Side-chain edits in a minibinder against chloroplastic TIC 32

The target is the chloroplastic short-chain dehydrogenase TIC 32 from Phaseoleae, possibly just one domain of it: MWVWPFSRKGGSGFSSSSTAEEVTHGIDGTYLTAIVTGASSGIGAETARVLALRGVHVIMGVIDMIGANNVKEAILKQIPTAKVDIMELDLSSMESVRNFAAKFNSSGLPLNILM

The starting design is an 83-residue minibinder: QPSPEDDPYWPVIRRFAGLAEAPVSPEAQRRIEAKIEPAEELLNAITGSDVRLEPVSPGTAAYVARYREGGENREVLVVFLVD

Folding the sequences together gives this model.
């Protein structure tokens, strides 16, 4: 079960990680791009990890760049082939949103999923 | 019914959307509602369109934004992460 909206307290021997990893098993996200906001900790970080595990190119949109780098390094240690990038994003700031959008659009990556 | 003909990855995206079918608590729904406009603003900045989020199913955290790009209908799956 995906940890956030799908999770129904499935606490029988599975961690949140295991639950998200289990429900996405067999999904091939190669060629997909996802923006994960708030990815520097908590459920955002786990979401980024699981999407990357399934081949999705993850853009971590965060305020805490140092925390996001720690998450990215942990993902790459576990999944050396993961495609993870970090971009600064403050959703409460229209300037930040516009700067993020300009940088994302210049990358040429598609947008398939936003979290 | 859009997208399947225009997006070879639609079956994969659909599976992610299907994973977001469970209803959320009233408190989670309130937090999601507060995030809709910022998400639409981000998507509008990226797509250059005036997108509106539509829930995949009532009371869930999964939404879809639809817009046109290069003559193609596009969809973005939006899932709100609530703790």
């Amino acid at each position: 079960m995906w940890v956030w909206p799908f999770s129904r307290k499935g606490g029988s021997g599975f961690s949140s990680s295991s639950t998200a990893e289990e429900v996405t098993h067999g999904i091939d996200g190669t060629y997909l791009t996802a923006i994960v906001t708030g990815a520097s900790s908590g459920i955002g970080a786990e979401t980024a990890r699981v999407l990357a595990l399934r081949g999705v190119h993850v853009i971590m949109g965060v305020i805490d760049m140092i925390g996001a780098n720690n998450v990215k390094e942990a993902i790459l240690k576990q999944i050396p082939t993961a495609k993870v990038d970090i971009m600064e994003l403050d959703l409460s700031s229209m300037e930040s949103v516009r700067n993020f959008a300009a940088k994302f659009n210049s990358s040429g990556l598609p947008l398939n999923i936003l979290m | 019914q859009p997208s399947p003909e225009d997006d070879p990855y639609w079956p994969v995206i659909r599976r992610f959307a299907g994973l977001a079918e469970a209803p959320v608590s009233p408190e989670a729904q309130r937090r999601i509602e507060a995030k809709i406009e910022p998400a639409e603003e981000l998507l509008n900045a990226i797509t250059g369109s005036d997108v509106r989020l539509e829930p995949v199913s009532p009371g869930t955290a999964a939404y879809v934004a639809r817009y046109r790009e290069g003559g193609e209908n596009r969809e973005v799956l939006v899932v709100f992460l609530v703790d």

The site is largely hydrophobic. The binder's second strand pairs with the target's C-terminal segment through backbone hydrogen bonds to target N112 and L114. The binder's first helix covers target I27, L32 and L51, while its second helix lies against a patch that includes target V97, F100 and F104. All structures and binding changes described here are computational predictions, not experimental observations. Each candidate is made from, and compared with, the best design so far, which I call the working design.

The first candidate is R15K, and the modelled interface is essentially unchanged. Arginine at this position in the binder's first helix rests against target I27, and lysine does the same. Both have a long aliphatic stem, which is probably all this contact uses. R15 stays.

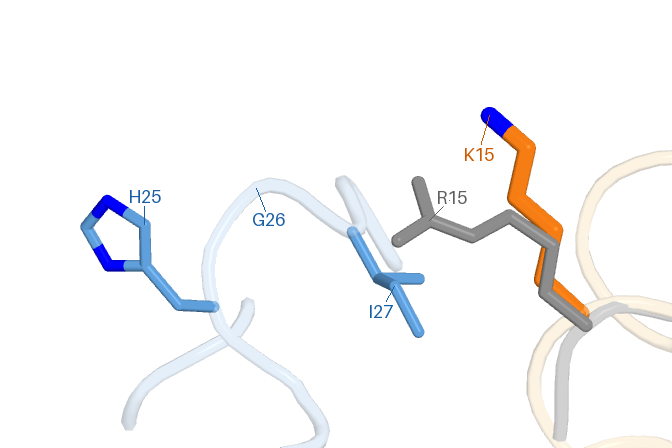
R15K near target H25, G26 and I27, with the old side chain in gray, the new one in orange and target residues in blue. The close-ups each come from a single predicted structure, whose polar contacts are dashed; the discussion ignores those that don't recur across predictions.

With I46P, the modelled interface holds about level. In the binder's second helix, I46 touches target A101, F104 and L111 and makes a backbone hydrogen bond to target N105. Proline touches only A101 and N105, and the pose shifts: binder L42 loses target L89, L91 and V97, while binder F16 gains target R54 and binder L19 gains target A20 and M115. Gains on one helix may offset losses on the other. The edit is not kept.

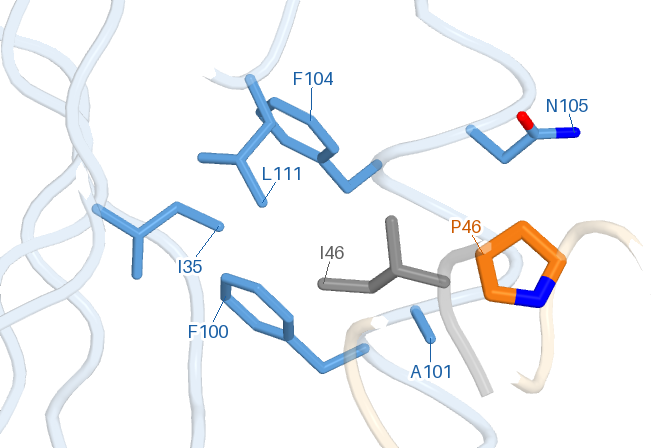
I46P among target I35, F100, A101, F104, N105 and L111.

Y9N improves the modelled interface. The tyrosine, in the loop before the binder's first helix, lies against target Y31 and L32, whereas asparagine retains only L32. A smaller polar residue may suit the approach to the helix, but the contacts themselves do not explain the gain. This candidate becomes the working design.

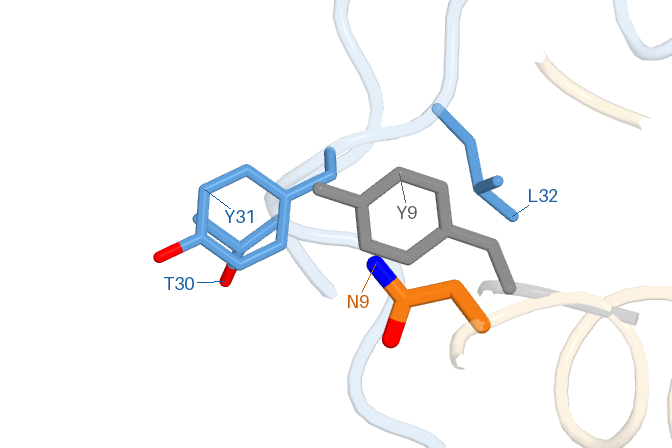
Y9N beside target T30, Y31 and L32.

When L81V is added, the modelled interface deteriorates. Just past the binder's second strand, leucine reaches target I43, T47 and M115. Valine keeps I43 and picks up target P5 but lets go of T47 and M115, so it is probably too short to fill the same space. L81 is retained.

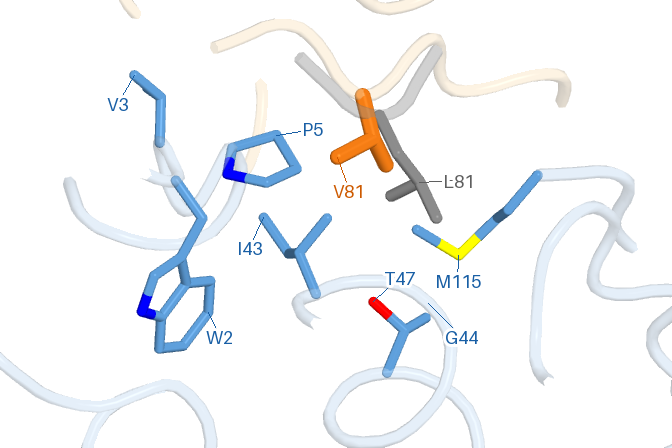
L81V with surrounding target residues, including P5, I43, T47 and M115.

Next is E75V, and the modelled interface improves. This position on the binder's second strand only grazes target L111 and N112 with either side chain, so no new contact accounts for the result. Valine favors strand conformations and may steady the segment that pairs with the target. The working design now carries Y9N/E75V.

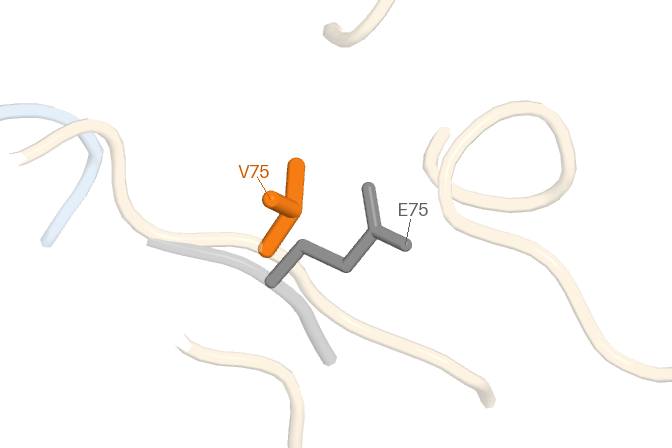
E75V on the binder, with no target residue near enough to draw.

G18S leaves the modelled interface much as it was. Neither glycine nor serine makes a lasting target contact from this spot in the binder's first helix, so the added hydroxyl has no steady partner across the interface in this candidate. The working design is unchanged.

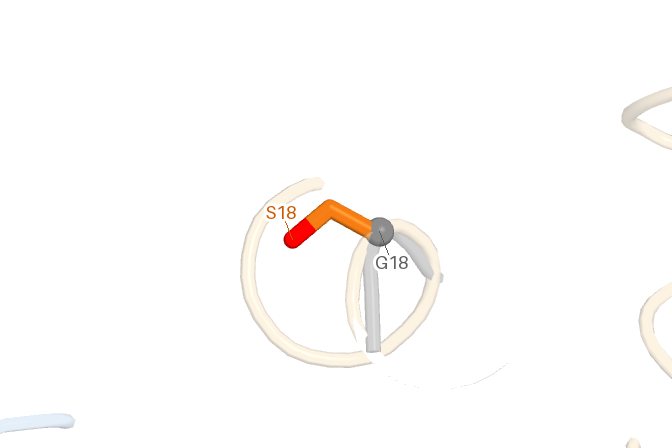
G18S on the binder, with no target residue within drawing distance.

With L77F, the modelled interface deteriorates. Binder residue 77 sits in the paired strand, and its backbone hydrogen bonds to target N112 and L114 are present before and after. The contacts therefore give no explanation, though the bulkier ring may fit poorly against the rest of the binder. Leucine stays.

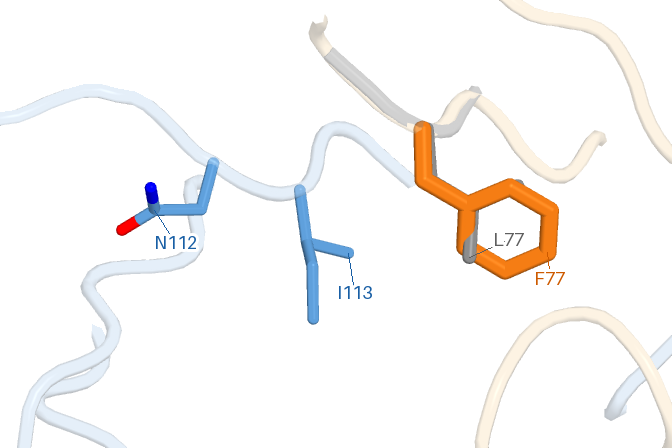
L77F next to target N112 and I113.

The double edit G18S/K35R improves the modelled interface. Where glycine had no stable contact, binder S18 now lies against target V23 and hydrogen bonds to its backbone. Position 35, in the binder's second helix, makes no lasting target contact as lysine or arginine. It is tempting to credit the hydrogen bond, but G18S alone made no difference and K35R is not tested alone. Arginine might help indirectly by itself, or the two edits might depend on each other. Both are carried forward, giving Y9N/G18S/K35R/E75V.

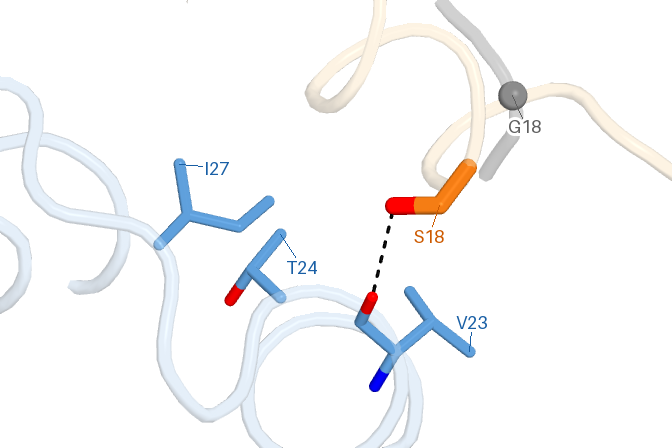
G18S near target V23, T24 and I27, with the old binder superimposed on the new pose.

V76M makes no appreciable difference to the modelled interface. Valine in the binder's paired strand contacts target L111, N112 and I113, and methionine keeps L111 and N112. Elsewhere, binder I46 gains target F100 and binder V12 loses target L32. This looks like an even trade of hydrophobic contacts, and V76 remains.

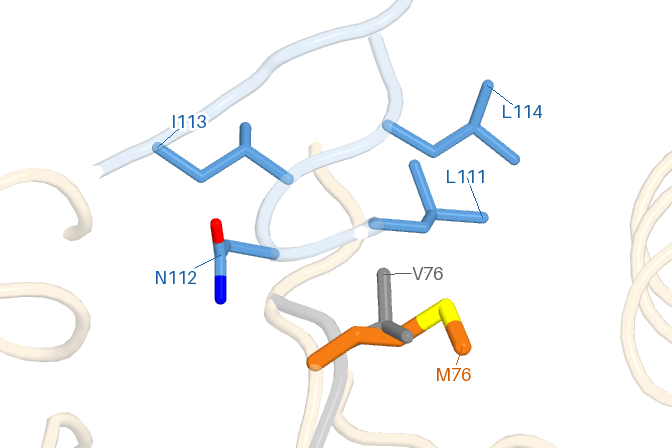
V76M along target L111, N112, I113 and L114.

The modelled interface also stays level with N44R. Although its neighbors in the binder's second helix engage the target, residue 44 has no persistent contact in either form. The extra length and positive charge apparently find nothing to act on, and the edit is dropped.

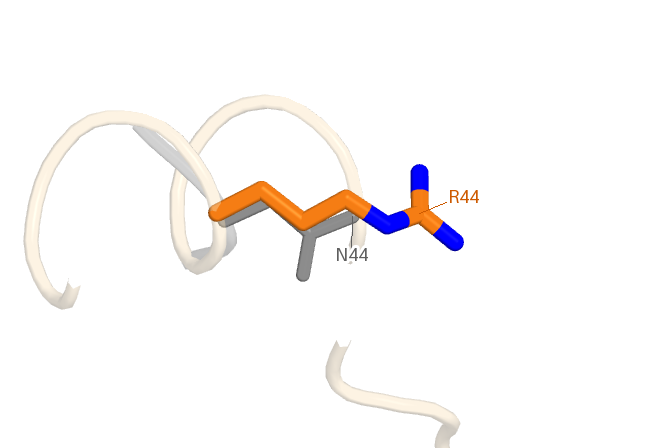
N44R on the binder, with no target residue close enough to show.

V82W makes the modelled interface deteriorate. Near the binder's C terminus, valine only brushes target I43. Tryptophan instead settles against target P5, which binder V79 now touches as well. Added contact does not explain a loss, but the large ring may be awkward to accommodate at this end of the chain. The working design keeps V82.

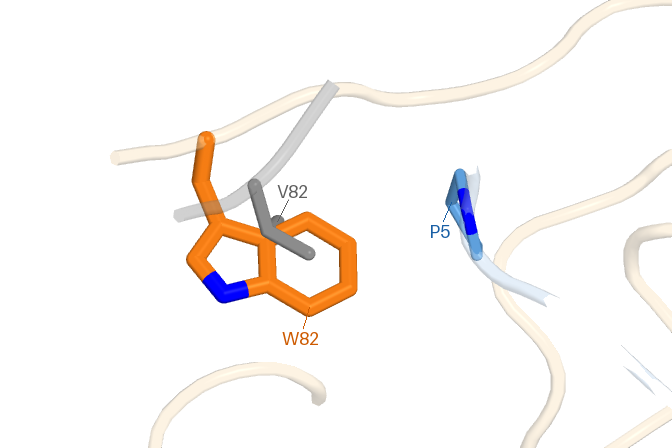
V82W beside target P5.

With L77R, the modelled interface deteriorates sharply. The backbone hydrogen bonds to target N112 and L114 survive again, while neighboring binder V76 loses its contact with target N112, a small change for so large an effect. Together with L77F, this suggests that the position needs leucine's size and hydrophobicity to support the strand, with an aromatic ring fitting poorly and a long charged chain much more so. The edit is discarded.

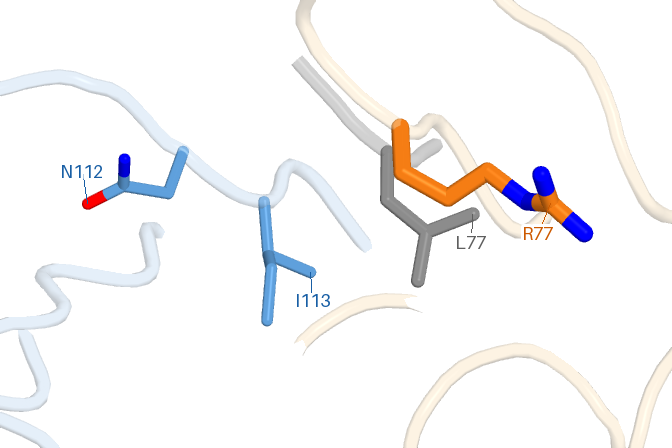
L77R next to target N112 and I113.

L81Q leaves the modelled interface about the same. Like leucine, glutamine at this binder position reaches target I43 and M115, and it replaces the packing against target T47 with a hydrogen bond. Since the shorter valine fared worse, reach seems to matter more here than being strictly nonpolar. With no gain, L81 stays.

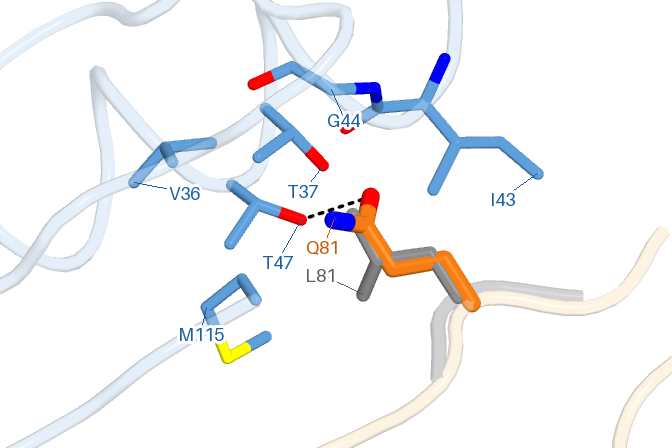
L81Q with nearby target residues, including I43, T47 and M115.

For V12E/V79Y, the modelled interface deteriorates. In the binder's first helix, V12 sits against target L32, whereas glutamate only skims target I27, D28 and L32. In the binder's strand, Y79 preserves the backbone hydrogen bond to target L114 and the contact with target M115, and adds target W4 and P5. Trading a hydrophobic contact for a negative charge near an aspartate is a plausible cost, but the tyrosine's bulk could also be responsible. Neither edit is tested alone, and neither is kept.

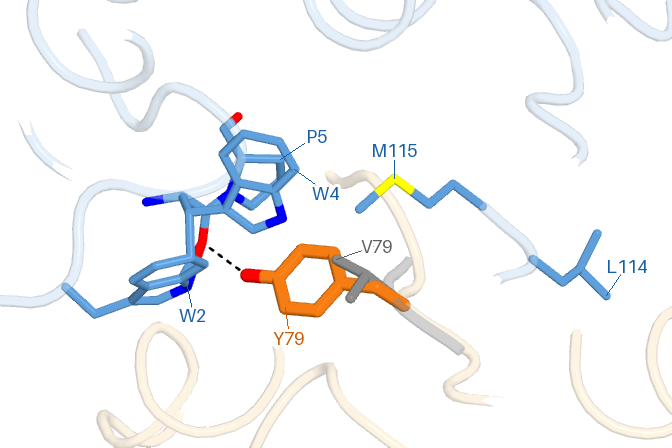
V79Y among target W2, W4, P5, L114 and M115.

After I13M, the modelled interface holds steady. Isoleucine and methionine both reach target L32 and N112 from the binder's first helix, which suggests some freedom in the shape of the hydrophobic side chain here. The working design keeps I13.

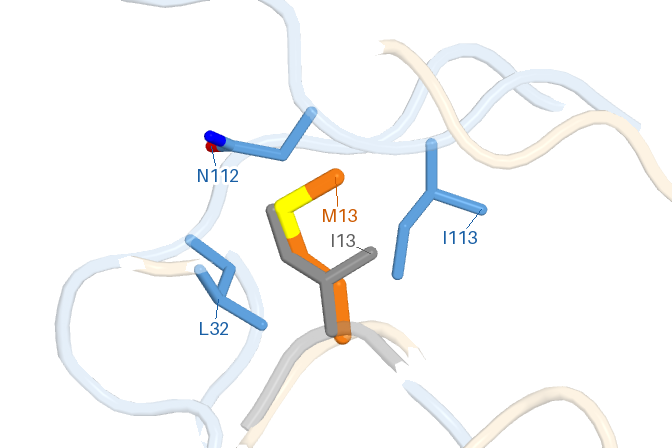
I13M near target L32, N112 and I113.

N9D/S18K produces no clear change in the modelled interface. Binder D9 touches target L32 just as the similarly sized asparagine does. Binder K18 stays against target V23 but lacks serine's hydrogen bond to its backbone. That bond may therefore be dispensable, although the two edits could also be offsetting each other. The pair is not adopted.

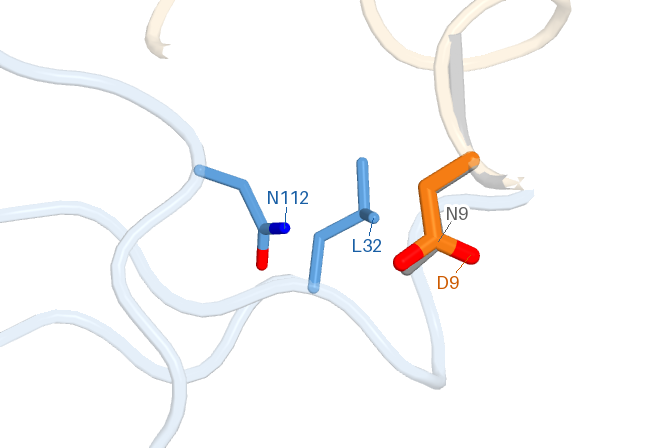
N9D near target L32 and N112.

The best design overall is Y9N/G18S/K35R/E75V, whose modelled interface is confidently predicted and greatly improved over the start: QPSPEDDPNWPVIRRFASLAEAPVSPEAQRRIEARIEPAEELLNAITGSDVRLEPVSPGTAAYVARYREGGENRVVLVVFLVD

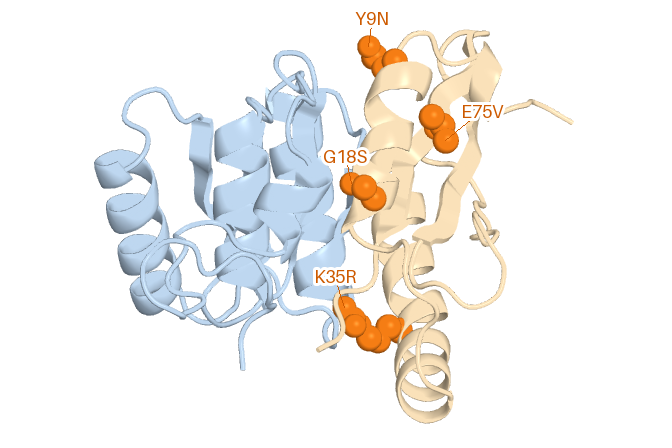
The whole final complex, with the target in pale blue, the binder in pale orange and the side chains that differ from the start as orange spheres.

The predictions favor a binder that pairs a strand with the target's C-terminal segment and surrounds it with hydrophobic side chains. Binder L77 and V79 supply the backbone hydrogen bonds to target N112 and L114, while binder V76, V78 and V79 cover the target stretch from L111 to M115. On the first helix, binder F16 sits in a broad pocket that includes target I27, L32, L51 and I113, supported by binder V12, I13 and L19. On the second, binder L42 and I46 cover the patch around target V97, F100 and F104, although proline at 46 is tolerated with a shifted pose.

Within that binder framework, the predictions favor leucine at 77 and a side chain at 81 long enough to reach target T47 and M115, either leucine or glutamine. At the margins they prefer a small polar residue to tyrosine at binder position 9, valine to glutamate at 75, and S18 together with R35. They disfavor phenylalanine and especially arginine at 77, valine at 81, tryptophan at 82, and E12 combined with Y79. Extra contact alone is a poor guide to predicted binding here, so it is worth weighing how each side chain suits the binder's own structure as well as what it touches on the target.